# Fitting a nanobody to the helices of YhbY

A proline sits on an exposed helix of YhbY, a bacterial RNA-binding protein involved in ribosome assembly. Its ring offers a small nonpolar knob, and the starting nanobody in this series gathered aromatic side chains around it. All structures and binding effects described here were computed, not measured.

The target sequence: MAPLAGFQRKYLRGIAHHMRPVVTIGKEGLSPSVLGAVETALDAHELIKVKFADFKEKEQKHEIASRIETGAHCEVVGMIGHVVLFFRQQPDPERRKVQLPGRMD

The starting nanobody: QVQLVESGGGMVQPGGSLRLSCAASGFTFSRHAMSWVRRAPGKGPEWVSYINKRGNFTLYADSVKGRFTISRDNAKNTLYLQMNSLKPEDTALYYCARWSTATGEPDYWGQGTQVTVSS

This is the structural model for those sequences.
């Protein structure tokens, strides 16, 4: 999957504005259960919010988000406060729910 | 029929090493994340390690970090756990577990293989 362009990221953040988090990361941090929940949510919704329930330093949140990108083969779209936005496009075009704005190369 | 068969357990001295294997059949192994879970005498299940479906991302419980290494060979449908610097507290029945693609929770595990670390 090609990396998201800046305008696509801005679009995704915009449509996510009113979404609620579907996965919560607690004080234990990244666990198999968190990864399983993220995978299921990405497969169902493509665009998801994940909330950090406990205080964490900005660098810790970025590290966990980066590990989720690798573990779930997804992309961080944005982070605001205690919430991170992840996107993974469904490979089956007929199952896609999010229509990325196009710059067709 | 989904089958997971663990092997490679045994008795070993503290500080020793063992390599566990889990042979998978009856499903597309490469589509599932996998984990090792252990059950020590008198205790409930404790997750040990996790590996994503591609094998390029792993997690470890704090109690085993730096000592255990999970890996997989998707061409051979086999999951592995290399256990080094074994301690008596590692004594347990070790299960491999498959993660459901539909629910994001474990859905199948094998009979387990016994690991005993004794002085």
């Amino acid at each position: 999957m090609a990396p998201l362009a800046g305008f696509q990221r801005k679009y995704l953040r915009g449509i996510a504005h009113h979404m609620r988090p579907v996965v919560t990361i607690g004080k234990e941090g990244l666990s198999p259960s968190v990864l399983g929940a993220v995978e299921t949510a990405l497969d169902a919704h493509e665009l998801i919010k994940v909330k950090f329930a406990d205080f964490k330093e900005k660098e810790q949140k970025h590290e966990i988000a980066s590990r989720i990108e690798t573990g779930a083969h997804c992309e961080v779209v944005g982070m605001i406060g205690h919430v991170v936005l992840f996107f993974r496009q469904q490979p089956d075009p007929e199952r896609r729910k999010v229509q990325l704005p196009g710059r067709m190369d | 029929q989904v089958q997971l068969v663990e092997s490679g357990g045994g008795m070993v001295q503290p500080g020793g090493s063992l390599r566990l294997s889990c042979a998978a059949s009856g499903f597309t192994f490469s589509r599932h994340a996998m984990s090792w879970v252990r059950r020590a005498p008198g205790k409930g299940p404790e997750w040990v390690s996790y590996i994503n479906k591609r094998g390029n991302f792993t997690l470890y419980a704090d109690s085993v970090k730096g000592r255990f290494t999970i890996s997989r060979d998707n061409a051979k449908n086999t999951l592995y756990l290399q256990m080094n610097s074994l301690k008596p507290e590692d004594t347990a029945l070790y299960y491999c577990a498959r993660w459901s693609t539909a629910t994001g929770e474990p859905d199948y595990w094998g009979q387990g293989t016994q690991v005993t670390v004794s002085s």

Residues are numbered sequentially along each chain, not by an antibody scheme. The nanobody's Trp47, Tyr50, Leu59 and Trp99 surrounded that proline, Pro32. Its CDR2 loop reached toward target Gly71 and His73, while CDR3 met target Thr40. Each design was made from the best one so far, the baseline, and compared with it.

## Design 1: Ser35Arg

Incorporating Ser35Arg was predicted to reduce affinity sharply. This CDR1 serine had no steady contact with the target, and with arginine the nanobody could not be placed reliably. Position 35 usually lies tucked among neighboring side chains, so a long, charged replacement may have disturbed the binding face.

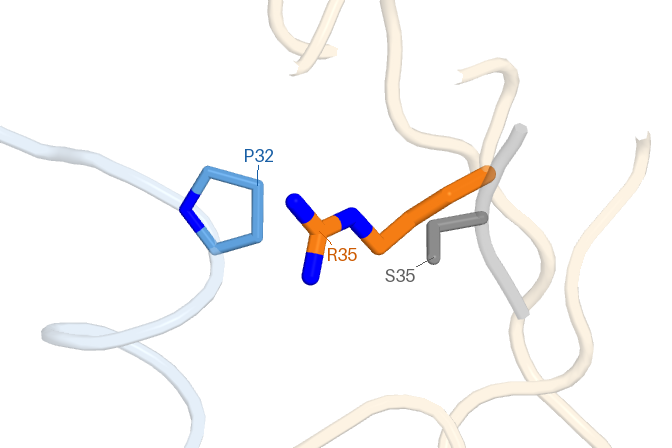
Ser35Arg near target Pro32, with the old side chain in gray, the new one in orange and the target residue in blue. Dashes in these pictures mark polar contacts in a single prediction; the text counts only contacts that most of the models share.

## Design 2: Arg54Trp

The predicted outcome for Arg54Trp, relative to the baseline, was a gain. In CDR2, arginine had rested against target His73 and hydrogen-bonded to it. Tryptophan gave up that bond but covered both Ala72 and His73, a surface that plausibly suits a flat ring.

Nearby, binder Asn56 picked up a hydrogen bond to His73. Binder Lys53 formed a salt bridge with target Glu39, though it also approached the target's like-charged Arg88. This design became the baseline.

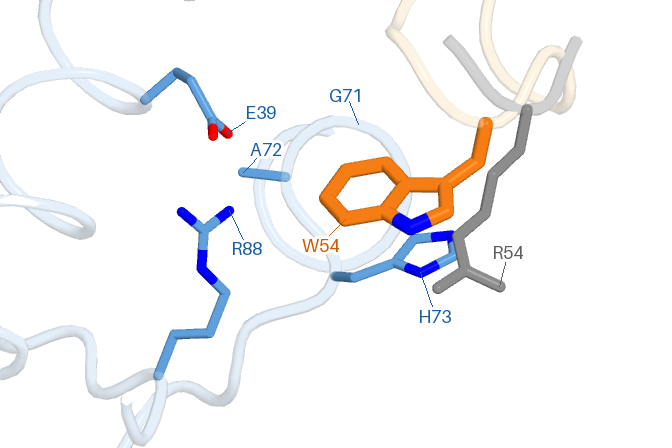
Arg54Trp with target Glu39, Ala72, His73 and Arg88.

## Design 3: Ser35Arg

Set against the new baseline, Ser35Arg showed far inferior predicted binding. Once more, replacing a serine that made no lasting target contact left the complex without a dependable arrangement. Trp54 evidently did not make arginine here easier to accommodate.

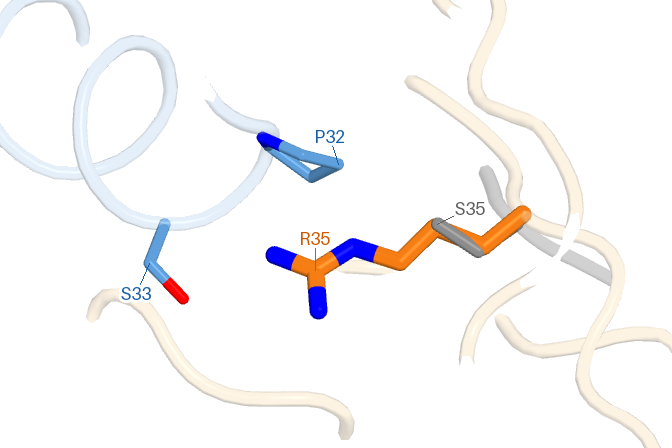
Ser35Arg with target Pro32 and Ser33.

## Design 4: Asn56Asp + Asp107Ala

Adding Asn56Asp + Asp107Ala was predicted to boost affinity. In CDR2, Asp56 kept the hydrogen bond to target His73 and also settled against it. A carboxylate is a good acceptor for a histidine NH, which may have helped. Position 107 in CDR3 had no stable target contact before or after.

Elsewhere, binder Lys53 leaned on target Glu39, and the backbone of binder Ser100 bonded to target Thr40. This comparison could not separate the substitutions, and both were carried forward.

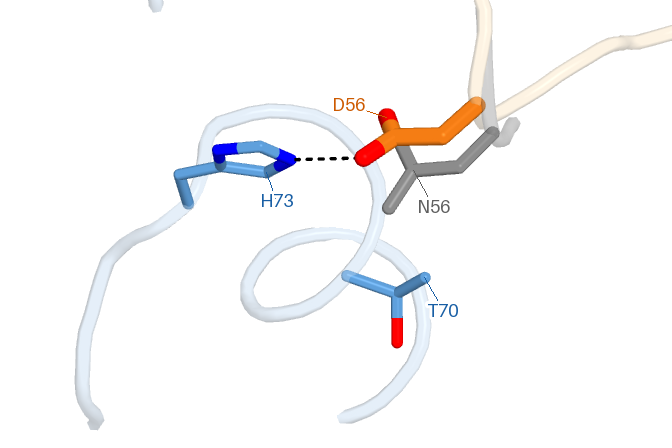
Asn56Asp with target Thr70 and His73.

## Design 5: Ala102Thr

For Ala102Thr, the computed outcome was a gain over the baseline. Both side chains only grazed target Thr40, and the neighboring CDR3 residues Ser100 and Thr101 lost their backbone hydrogen bonds to it. The contacts did not explain the improvement, but Thr102 joined the baseline.

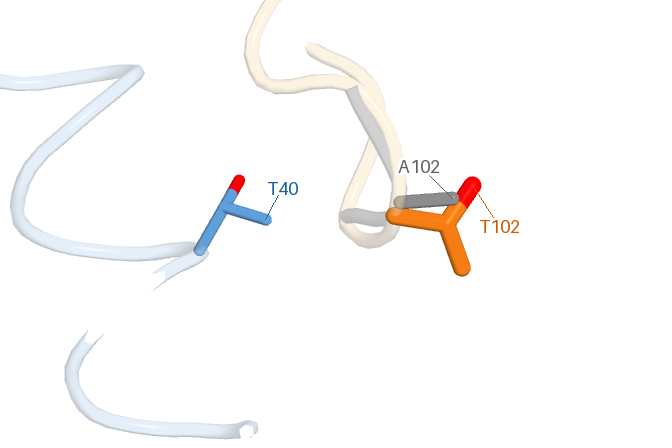
Ala102Thr beside target Thr40.

## Design 6: Trp54Arg

Compared with the baseline, the Trp54Arg variant was far inferior in modelled binding. The reversion removed the ring covering target Ala72 and His73, and no credible complex emerged. Arginine had been workable in the starting nanobody, so its cost seemed to depend on the substitutions made since.

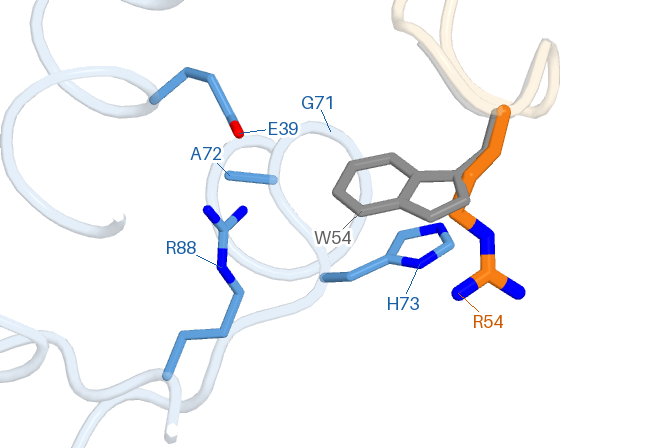
Trp54Arg laid onto the earlier design's pose, with target Glu39, Ala72, His73 and Arg88.

## Design 7: Trp54Lys

Introducing Trp54Lys was predicted to cut affinity steeply. Tryptophan's packing against target Ala72 and His73 gave way to an uncertain binding mode. Like arginine, lysine is flexible and positive, perhaps a poorer match than an aromatic ring for a patch near target Arg88.

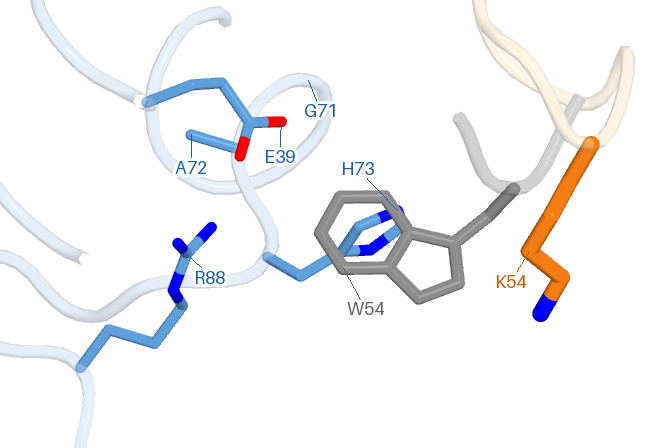
Trp54Lys with target Ala72, His73 and Arg88.

## Design 8: Asp56Asn

The predicted result of Asp56Asn was a large loss against the baseline. Aspartate had hydrogen-bonded to target His73, whereas the asparagine variant found no convincing placement. The two are nearly the same size, which suggested that the charge mattered here. Asparagine had made that bond in design 2, however, so the bond alone did not explain the drop.

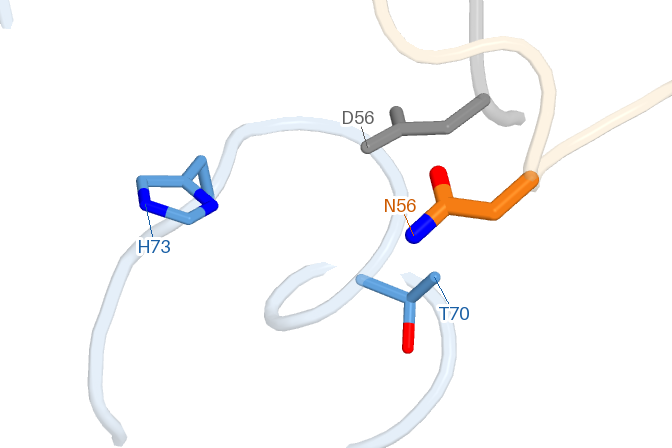
Asp56Asn with target Thr70 and His73.

## Design 9: Phe57His

Next to the baseline, Phe57His had far inferior computed binding. This CDR2 phenylalanine had spanned target Leu30, Leu35, Arg67, Thr70 and Gly71. Histidine kept only Thr70 and Gly71, probably because its smaller, more polar ring was a poor partner for the leucines.

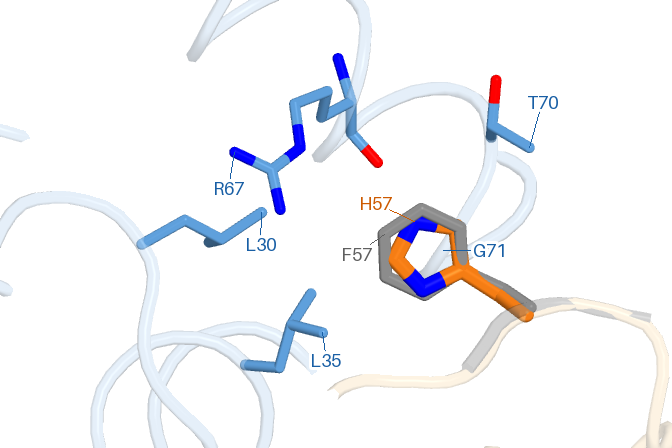
Phe57His among target Leu30, Leu35, Arg67, Thr70 and Gly71.

## Design 10: Trp99Phe

Incorporating Trp99Phe was predicted to leave affinity about the same. In CDR3, tryptophan had lain along target Pro32, Ser33 and Gly36. Phenylalanine retained Pro32 and Gly36, so a smaller ring appeared sufficient. Meanwhile, binder Ser100 regained its backbone bond to target Thr40, and binder Phe57 lost touch with target Leu30. The baseline kept Trp99.

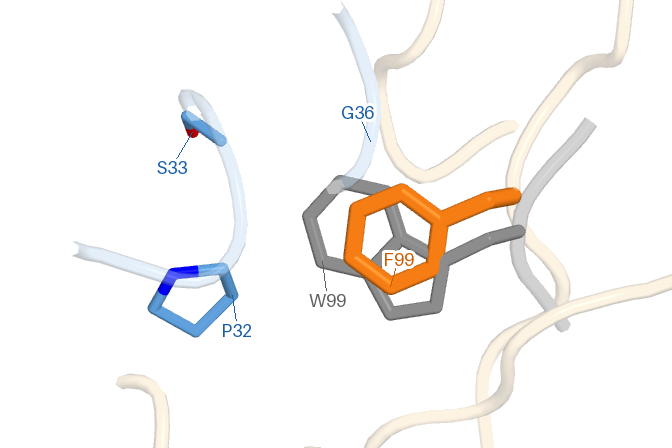
Trp99Phe with target Pro32, Ser33 and Gly36.

## Design 11: Asp56Met + Phe57Ser

The modelled outcome for Asp56Met + Phe57Ser was a heavy loss. The pair removed both the carboxylate bonded to target His73 and the ring reaching target Leu30 and Leu35, and the nanobody had no well-defined position. Either substitution could have been responsible.

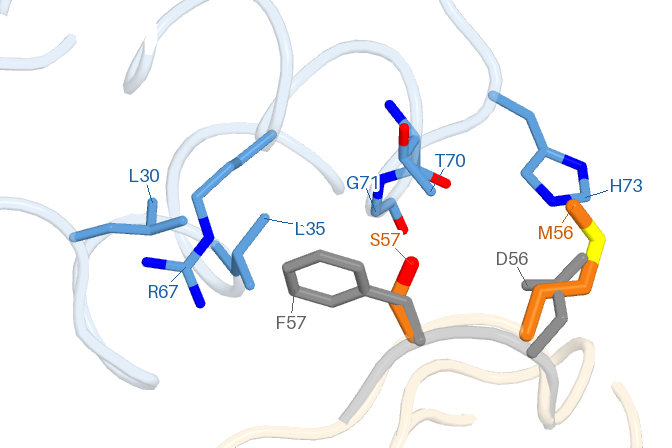
Asp56Met + Phe57Ser laid onto the earlier design's pose, with target Leu30, Leu35, Thr70 and His73.

## Design 12: Trp99Gln

Set against the baseline, Trp99Gln was inferior in predicted binding. Glutamine merely brushed target Pro32 and Ser33, where tryptophan had packed against both and Gly36. Binder Phe57 also slipped off target Leu30, and binder Gly104 lost its backbone bond to target Thr40. The ring may have helped seat the surrounding interface.

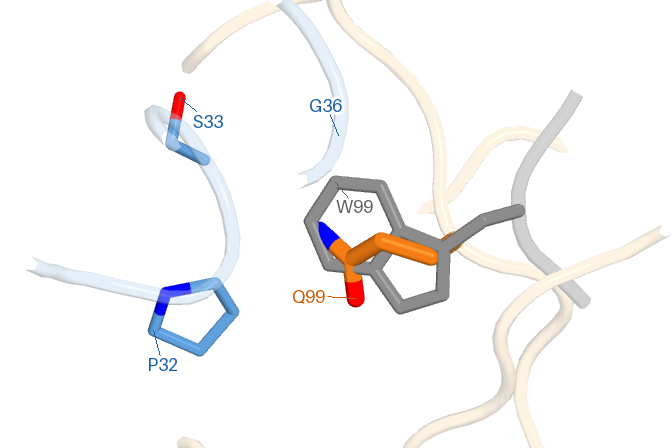
Trp99Gln with target Pro32, Ser33 and Gly36.

## Design 13: Trp99Gln + Ser100Asp

Introducing Trp99Gln + Ser100Asp left predicted affinity roughly unchanged. Gln99 packed against target Pro32 alone, and Asp100 gave up serine's faint contact with target Thr40. Binder Phe57 and Gly104 lost the same contacts as in design 12. Comparison with that design suggested that Asp100 offset the glutamine's cost, though the contacts did not clearly show how. Neither substitution was kept.

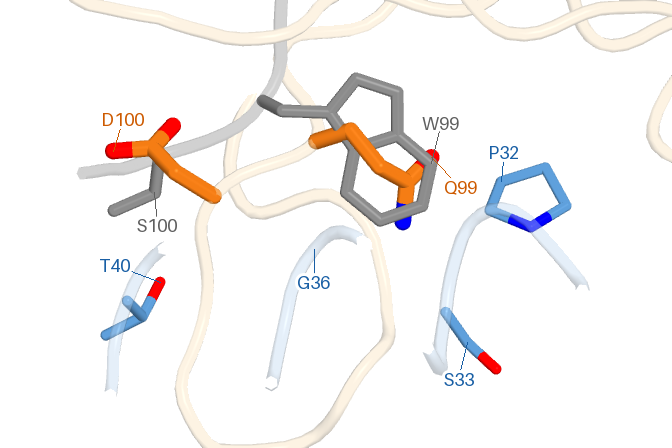
Trp99Gln + Ser100Asp with target Pro32, Ser33, Gly36 and Thr40.

## Design 14: Phe57Trp

For Phe57Trp, the computed outcome was a loss relative to the baseline. Tryptophan kept all of phenylalanine's partners and added a hydrogen bond to target Thr70, while binder Ser100 gained a backbone bond to target Thr40. However, binder Leu59 came away from target Leu35. The larger ring may have crowded its neighbor at a cost the new bonds did not repay.

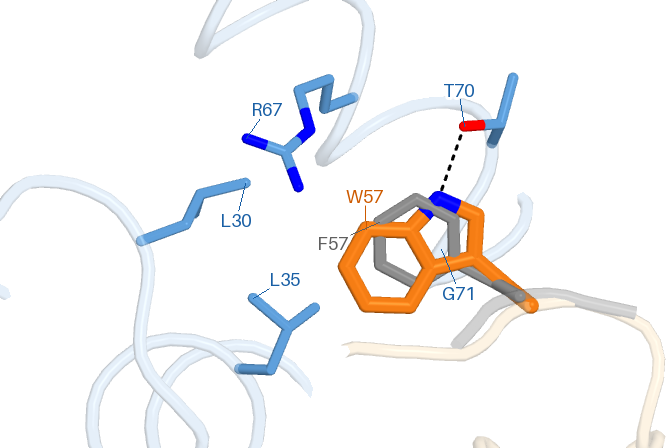
Phe57Trp among target Leu30, Leu35, Arg67, Thr70 and Gly71.

## Design 15: Asn52Asp

The Asn52Asp variant fell far below the baseline in predicted binding. This CDR2 asparagine had hydrogen-bonded to the backbone of target Gly71, and aspartate yielded no trustworthy complex. If the amide was donating to a backbone carbonyl, a carboxylate could not have taken over that role.

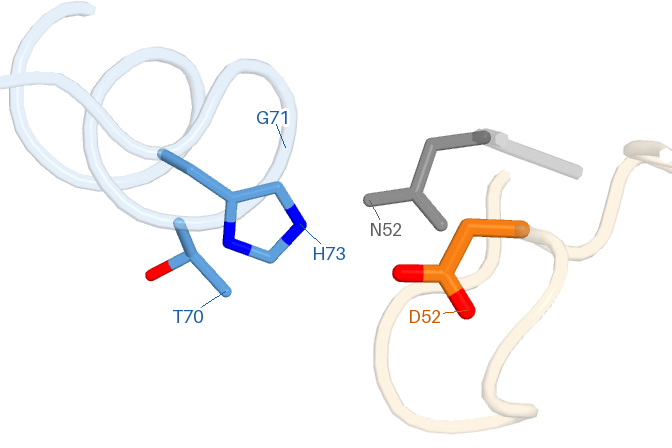
Asn52Asp with target Thr70, Gly71 and His73.

## Design 16: Trp54Tyr + Asp56Gln

Adding Trp54Tyr + Asp56Gln was predicted to reduce affinity greatly. The original pair had covered target Ala72 and His73 and bonded to the histidine. Although tyrosine is aromatic and glutamine can form hydrogen bonds, the variant could not be docked with confidence. Shape or charge may have mattered, but the blame could not be divided.

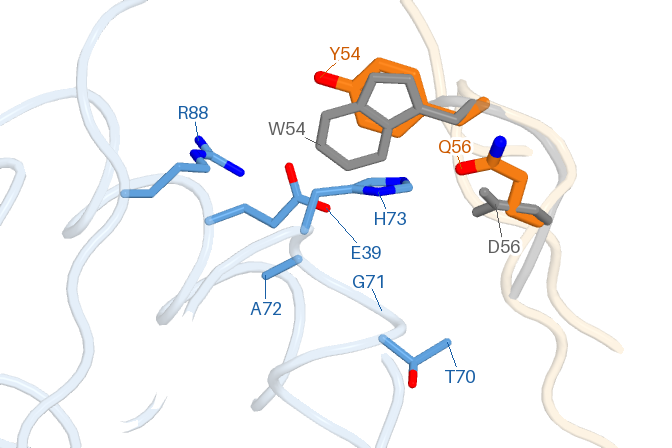
Trp54Tyr + Asp56Gln with target Glu39, Ala72, His73 and Arg88.

## Design 17: Phe57Thr

The predicted outcome for Phe57Thr was a large loss. Of the target patch that phenylalanine had covered, threonine reached only Gly71. Its short, polar side chain presumably could not extend to Leu30 and Leu35.

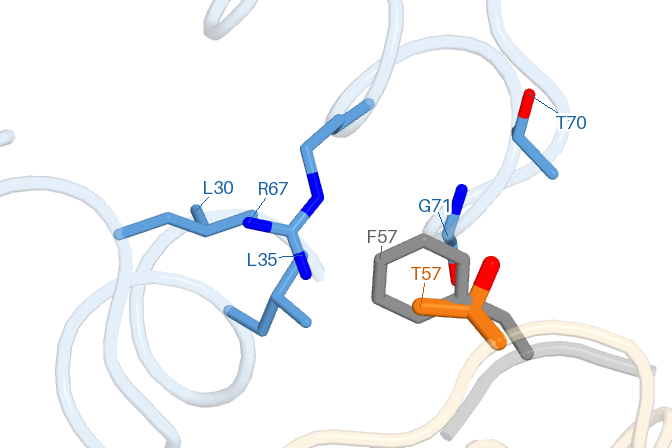
Phe57Thr among target Leu30, Leu35, Arg67, Thr70 and Gly71.

## What YhbY wants from a binder

The best overall was design 5, carrying Arg54Trp + Asn56Asp + Ala102Thr + Asp107Ala. Its predicted binding was far better than the starting nanobody's, and its interface was modelled with confidence.

The final sequence: QVQLVESGGGMVQPGGSLRLSCAASGFTFSRHAMSWVRRAPGKGPEWVSYINKWGDFTLYADSVKGRFTISRDNAKNTLYLQMNSLKPEDTALYYCARWSTTTGEPAYWGQGTQVTVSS

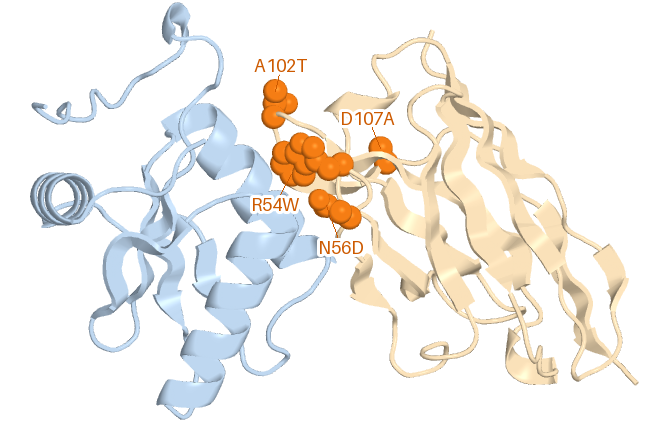
The final complex, with the target in pale blue, the binder in pale orange and the side chains that differ from the start as orange spheres.

The predictions favored nonpolar cover around target Pro32, supplied by binder Trp47, Tyr50, Leu59 and Trp99. Phenylalanine served about equally at position 99, while glutamine kept pace only alongside Asp100. Also in CDR3, the Gly104 backbone bonded to target Thr40, and Thr102 was preferred to alanine for reasons that stayed unclear.

CDR2 was more demanding. The models favored a neutral amide at 52 for the backbone of target Gly71, tryptophan at 54 over Ala72 and His73, and aspartate at 56 bonded to His73, with binder Lys53 paired to target Glu39. At 57, phenylalanine suited the patch around target Leu30 and Leu35 better than either smaller polar residues or the bulkier tryptophan.

The predictions argued against arginine at binder position 35, a negative charge at 52, a positive charge at 54, and giving up either Asp56 or Phe57.